# Designing an antibody Fv against ribosomal protein uS8

The target is the bacterial small ribosomal subunit protein uS8.

Target sequence: MNTDPIADFLTRVRNASSARKKVVEIPASNTKKAMTKILFEKGYISNYKFEEDDKQGVIKIALKYNPSTKTPAITKLQRISSPGLRKYSNSKELPRVLNGLGIAIVSTSKGVVTDKEARTQNIGGEVLCYVY

Starting heavy (HC) and light (LC) variable domains, each numbered sequentially: VH: DVQLQESGPSLVKPSQTLSLTCSVTGDSENGPIISWIRKFPGNRLEYMGYVFFSGRTKYNPSLKSRISITRDTSKNQYYLDLNSVTTEDTATYYCANANLDYWGQGTLVTVSA VL: DIVLTQSPATLSVTPGNSVSLSCRASQSIIDDLHWYQQKSHESPRLLIKAADELASGIPSRFSGSGSGTDFTLSINSVETEDFGMYFCQQAYTFPLTFGGGTKLEIK

Co-folded model of the target and the binder:
């Protein structure tokens, strides 16, 4: 059915943000949960919650907007690695998104981290997406 | 590639608002991400802040609440307003892209009575 | 804010000789350090990205090295067009900050 669950996650967040929705619900996975935590820690979403259901669970994301201009906190979510063409990088060659103004989310042997975290730990991984 | 050009007054009186425009060409349909940087006499550079095409901004805390960066996406123009200027705000002002590899020519703004 | 300290403030060199310029960060920035050249009446020009990656169109006589807190820009066989100001800039944390600059001048 869905051959790229991470692309689905990013698309649901992107579409909900573009439609100015307050909350988006996404089927959970460990990778998606880790990505959600990064989005929160980096200020791209206002809150999140992991809820149990009779399957894999649900991620609820409270989207973040400027209260006066209503501009979304997320400008772009770009899928980088895909099942049809995986994108890997060592720690030195990890991309720098917009001179540090954005982030890359990287799946590593130590977990899902930002490009800056991966460089700090001197580890590489699969570049999942850019956020800015 | 982008091309950037600053414009605005070269002289501003203390306590007034310094207002500059960055005109941008050659960018994609998503619009550029624009940074403002200034260079003081004595060659000190200060990163002032940025604005995304979406309107999202972030400002150097050193400028406190004096700074505002806005844009008009229909004109592909980006604006810097700096309130309550003093002579210490005399500098050459640049706009640049997010990666700081494309810069405008810079415009000198002098703040004096 | 991360403070970048450049040394020397001024460096006099005879064309054809090689030089090294120093940039020291107040905390580790890993390799998130960039180098710019600015000649009189011009805008800054990116030379080196991420401590050691040569920017597009920059001559190979320029090179960068270092990590953590100590970084070096090297110019092998300085040419007359190389005289001017050199700045380092960190991209590790916001706000982005610049060093105080090194003036490269003819001896």

All structures and effects on binding described here are computed predictions, not measurements.

## Round 1

Together, LC D31->N, LC D52->T and LC L96->S are predicted to render the binder far less potent than the starting design, our first reference. LC D31 in CDR-L1 and LC D52 in CDR-L2 originally form salt bridges with target R96 and K92, respectively, while LC L96 in CDR-L3 only grazes target N99. The variant has no reliable pose. Losing negative charge opposite basic residues is a plausible cause, though the changes cannot be separated.

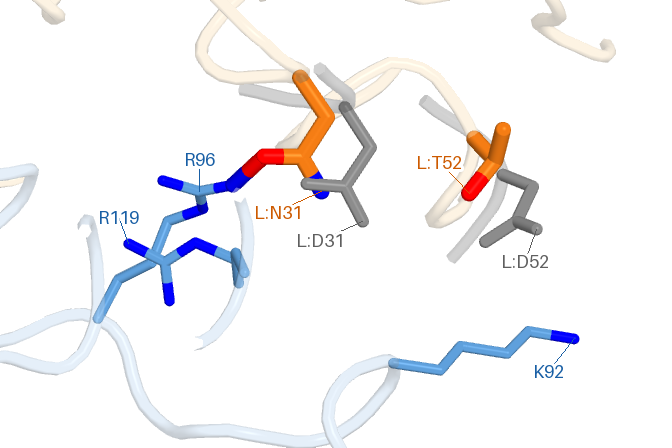
LC D31->N and LC D52->T near target K92, R96 and R119, with old side chains gray, new ones orange and target residues blue. In every panel, a dashed line is a polar contact in that particular model; the discussion ignores those that don't recur across predictions.

## Round 2

With HC F52->I, LC Y92->R and LC L96->G, predicted binding comes out far weaker than for the reference. HC F52 in CDR-H2 normally rests against target T75, L98 and Y132. LC Y92 in CDR-L3 lies against target K116 and hydrogen-bonds to it through its own backbone. No convincing pose emerges. Lost aromatic packing, a positive charge beside a lysine, or glycine's flexibility in CDR-L3 could each contribute.

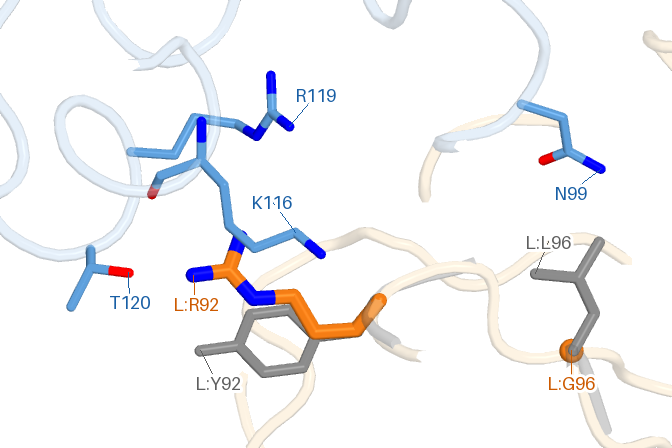
LC Y92->R and LC L96->G, laid onto the reference pose, with target N99, K116, R119 and T120.

## Round 3

The LC Y92->Q variant is predicted to bind the target worse. Glutamine could still make the backbone hydrogen bond to target K116, but has no ring to lay along the lysine. That packing may matter in this background, although the pose is too uncertain to tell. The starting design remains the reference.

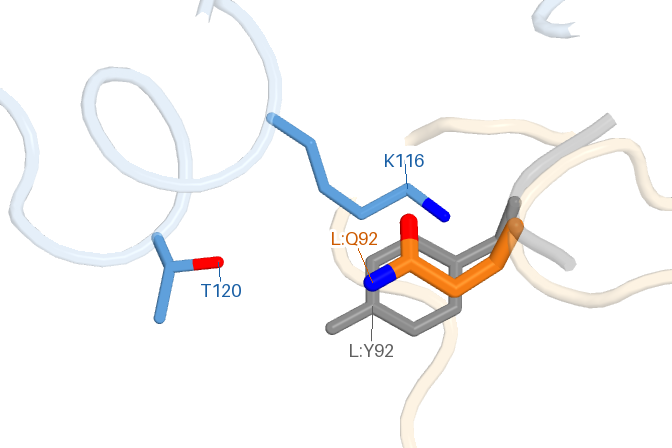
LC Y92->Q with target K116 and T120.

## Round 4

HC Y50->N is predicted to render the binder more potent, and this becomes the reference. The tyrosine in CDR-H2 packs against target L101, whereas asparagine only brushes it. LC F94 now meets that leucine, and HC F52 loses contact with target L98. The smaller side chain may let the target's loop settle differently between the two chains.

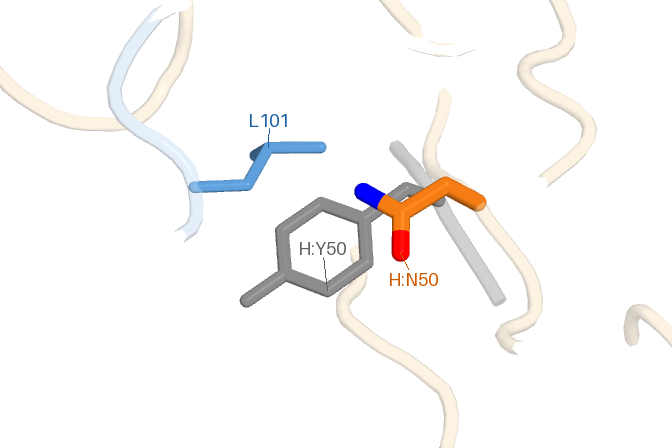
HC Y50->N with target L101.

## Round 5

With HC F52->H, modelled binding comes out far weaker than for the reference. Phenylalanine covers target T75 and Y132, both on strands, while the histidine variant finds no dependable pose. Histidine is smaller and more polar, so this patch seems to need a broad, nonpolar ring. That reading also fits the isoleucine in round 2.

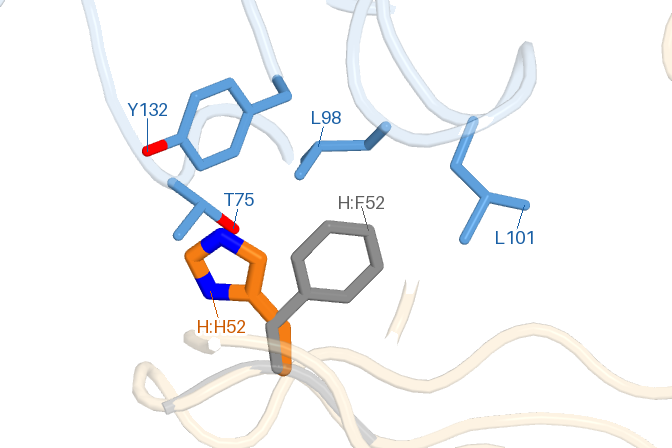
HC F52->H, laid onto the reference pose, with target T75, L98, L101 and Y132.

## Round 6

The HC S54->N variant is expected to bind the target better, and it becomes the reference. Serine in CDR-H2 touches and hydrogen-bonds to target T75. Asparagine does the same and adds hydrogen bonds to the backbone of target P72 and I74. Nearby, HC I33 and HC F53 gain packing on target Y132. The longer amide appears to reach loop backbone that serine cannot.

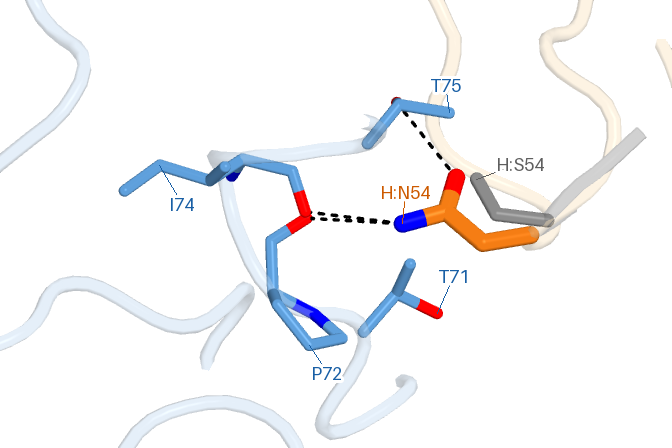
HC S54->N with target T71, P72, I74 and T75.

## Round 7

HC F53->L, HC G55->L and LC T93->N together leave predicted potency about unchanged, so the reference stands. In CDR-H2, HC F53 lies against target T75, K76 and Y132, but leucine merely skims T75. HC position 55 grazes target T71 either way. In CDR-L3, LC N93 turns a faint contact with target K116 into a hydrogen bond, and the backbone of HC N99 gains one to target N99. Gains and losses may cancel.

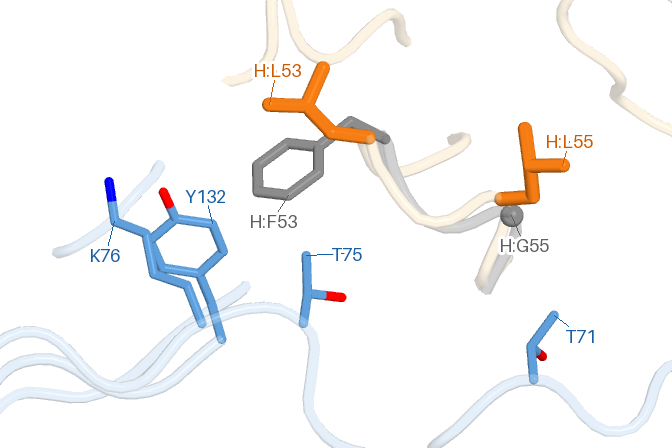
HC F53->L and HC G55->L with target T71, T75, K76 and Y132.

## Round 8

With HC A98->L, LC Y92->F and LC L96->Q, binding is expected to be far weaker than for the reference. HC A98 in CDR-H3 fits against target L98, LC Y92 contacts target K116, and LC L96 borders target N99. The variant cannot be placed with confidence. Leucine may crowd the alanine's site, but every variant so far that replaces LC L96 also fares very poorly, so neither can be singled out.

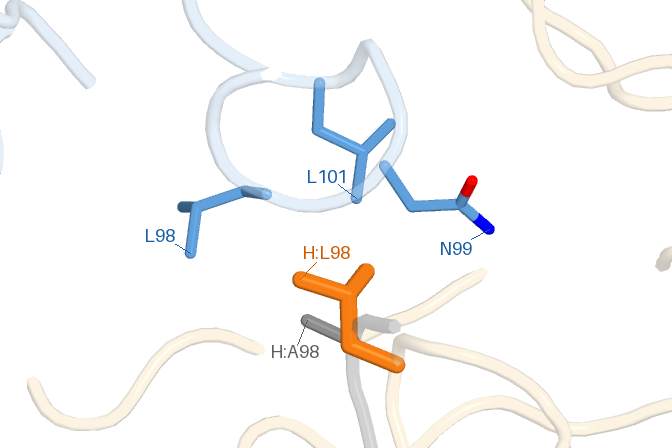
HC A98->L with target L98, N99 and L101.

## Round 9

The LC I30->V variant is predicted to bind about equally, and is not kept. Isoleucine in CDR-L1 sits against target T120, and valine touches both T120 and R119. This helical surface seems to accept either branched nonpolar side chain.

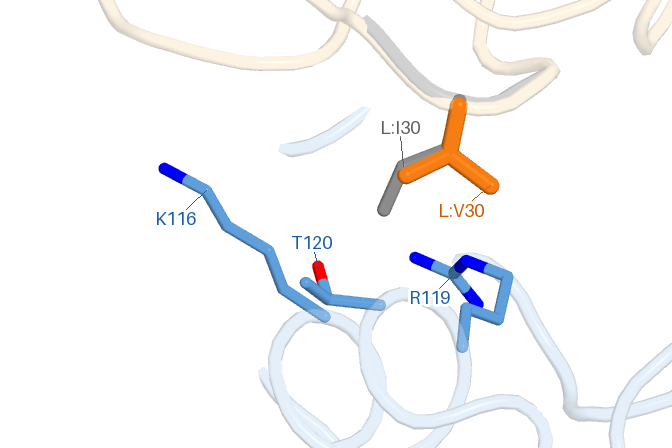
LC I30->V with target K116, R119 and T120.

## Round 10

HC L100->Y, LC D32->E and LC Q89->N are predicted to render the binder less potent. In CDR-H3, HC Y100 presses on target N99, which leucine hardly reaches. In CDR-L1, LC E32 keeps the aspartate's salt bridges to target R96 and R119 and adds packing on R96. LC Y92 gains a hydrogen bond to target T120.

However, shortening LC Q89 in CDR-L3 removes its hydrogen bond to target N99. LC H34 and HC N99 also lose theirs to that residue, and LC F94 leaves target L101. Disruption of this polar network likely outweighs the gains, whichever change causes it.

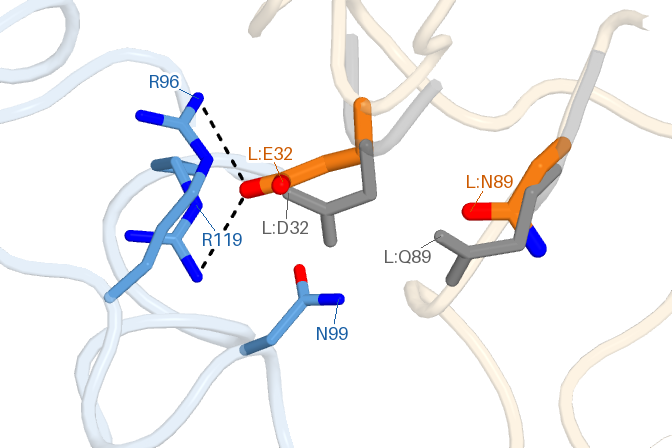
LC D32->E and LC Q89->N with target R96, N99 and R119.

## Round 11

With HC N30->S, predicted binding comes out about equal to the reference, which stays. Neither residue at this CDR-H1 position makes lasting contact with the target, so little effect is unsurprising.

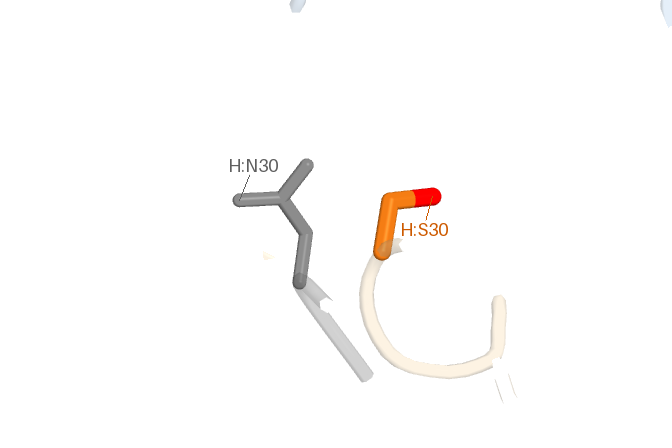
HC N30->S, with no target residue close enough to draw.

## Round 12

The HC N99->D variant is expected to bind about equally, and is set aside. Both residues in CDR-H3 hydrogen-bond to the backbone of target N99, and the aspartate adds a bond through its own backbone. Similar shape seems to preserve the fit, with no evident benefit from the charge.

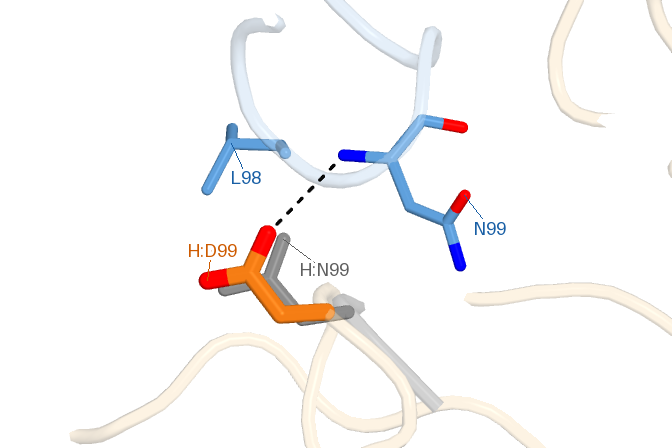
HC N99->D with target L98 and N99.

## Round 13

LC Y92->Q now renders the binder neither more nor less potent in the prediction, and is not adopted. The backbone hydrogen bond to target K116 survives, while the ring's packing goes. Recall that this change was unfavorable in round 3. The reference has since acquired HC N50 and HC N54, which may make it less dependent on the tyrosine.

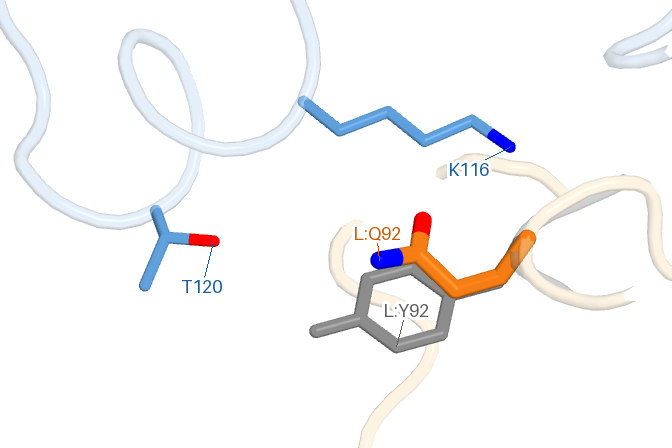
LC Y92->Q with target K116 and T120.

## Round 14

With HC F53->Q, LC I30->V and LC Y92->Q, predicted binding comes out stronger, and all three enter the reference. HC Q53 only brushes target T75 and Y132, giving up the phenylalanine's packing on them and on target K76. LC V30 touches target R119 as well as T120, and LC Q92 retains the backbone bond to target K116. The backbone of LC A91 also bonds to K116, while LC D32 loses its salt bridge to target R119.

Each LC change was neutral alone, which points to HC Q53 or to the combination. HC F53->Q is not tested by itself, and the contacts offer no clear explanation.

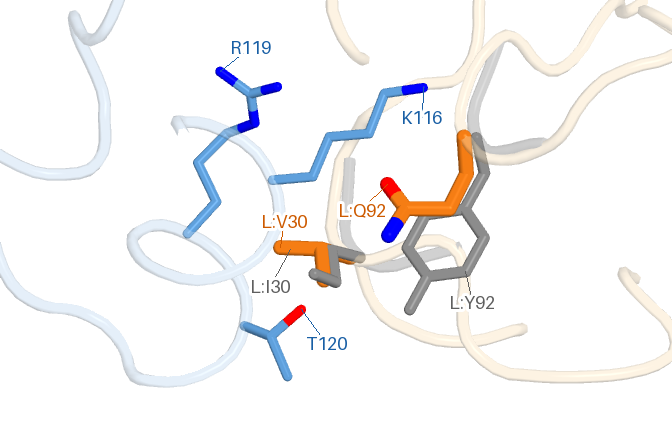
LC I30->V and LC Y92->Q with target K116, R119 and T120.

## Round 15

On this new reference, the HC N99->D variant is again predicted to bind about equally. It keeps the hydrogen bond to the backbone of target N99 and adds one from its own backbone, and LC D32 regains its salt bridge to target R119. Extra contacts need not improve a prediction, and the asparagine stays.

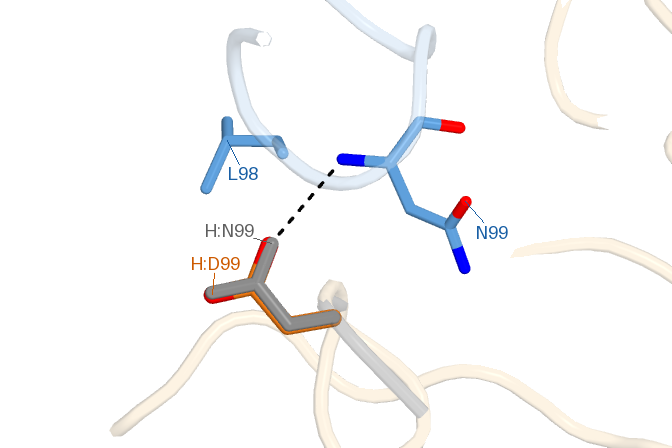
HC N99->D with target L98 and N99.

## Round 16

HC Q53->L is predicted to render the binder less potent, so glutamine is retained. Glutamine lightly touches target T75 and Y132, and leucine only T75, a difference too small to explain much. A polar side chain may suit this loosely packed spot better, though any cost of leucine was not apparent among the combined changes of round 7.

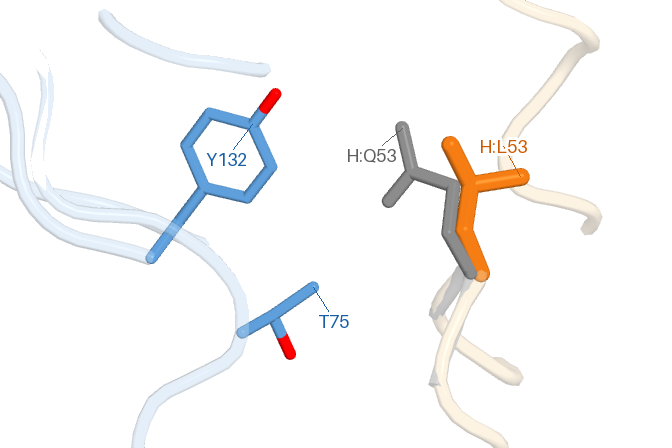
HC Q53->L with target T75 and Y132.

## The resulting design

The best design comes from round 14 and carries HC Y50->N, HC F53->Q, HC S54->N, LC I30->V and LC Y92->Q. It has a confidently modelled interface and is predicted to bind far better than the starting design.

Final sequences: VH: DVQLQESGPSLVKPSQTLSLTCSVTGDSENGPIISWIRKFPGNRLEYMGNVFQNGRTKYNPSLKSRISITRDTSKNQYYLDLNSVTTEDTATYYCANANLDYWGQGTLVTVSA VL: DIVLTQSPATLSVTPGNSVSLSCRASQSIVDDLHWYQQKSHESPRLLIKAADELASGIPSRFSGSGSGTDFTLSINSVETEDFGMYFCQQAQTFPLTFGGGTKLEIK

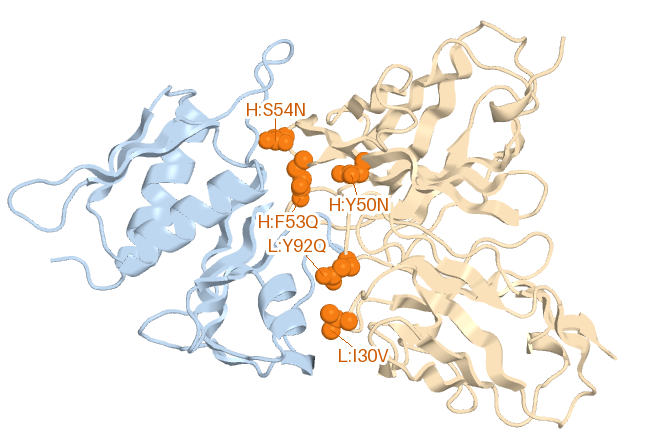
The final complex, with the target pale blue, the binder pale orange and side chains that differ from the start as orange spheres.

## What this target wants

In CDR-H2, the predictions favor phenylalanine at HC 52 over target T75 and Y132, and asparagine at HC 54 to bond with T75 and the adjacent loop backbone. They prefer asparagine to tyrosine at HC 50, where it shares target L101 with LC F94, and glutamine to leucine at HC 53.

At the target's central loop, the favored designs keep nonpolar HC I33 and HC A98 against L98, and surround target N99 with hydrogen bonds from LC H34, LC Q89 and asparagine or aspartate at HC 99. They also keep acidic LC D31, D32 and D52 facing target K92 and R96. LC 30 accepts isoleucine or valine beside target T120. LC 92 holds target K116 through its backbone and tolerates glutamine once CDR-H2 is improved.

The clearest predicted liability is histidine at HC 52. The predictions also caution against neutralizing the LC aspartates, enlarging HC A98, shortening LC Q89 or replacing LC L96, though each of these is seen only alongside other changes.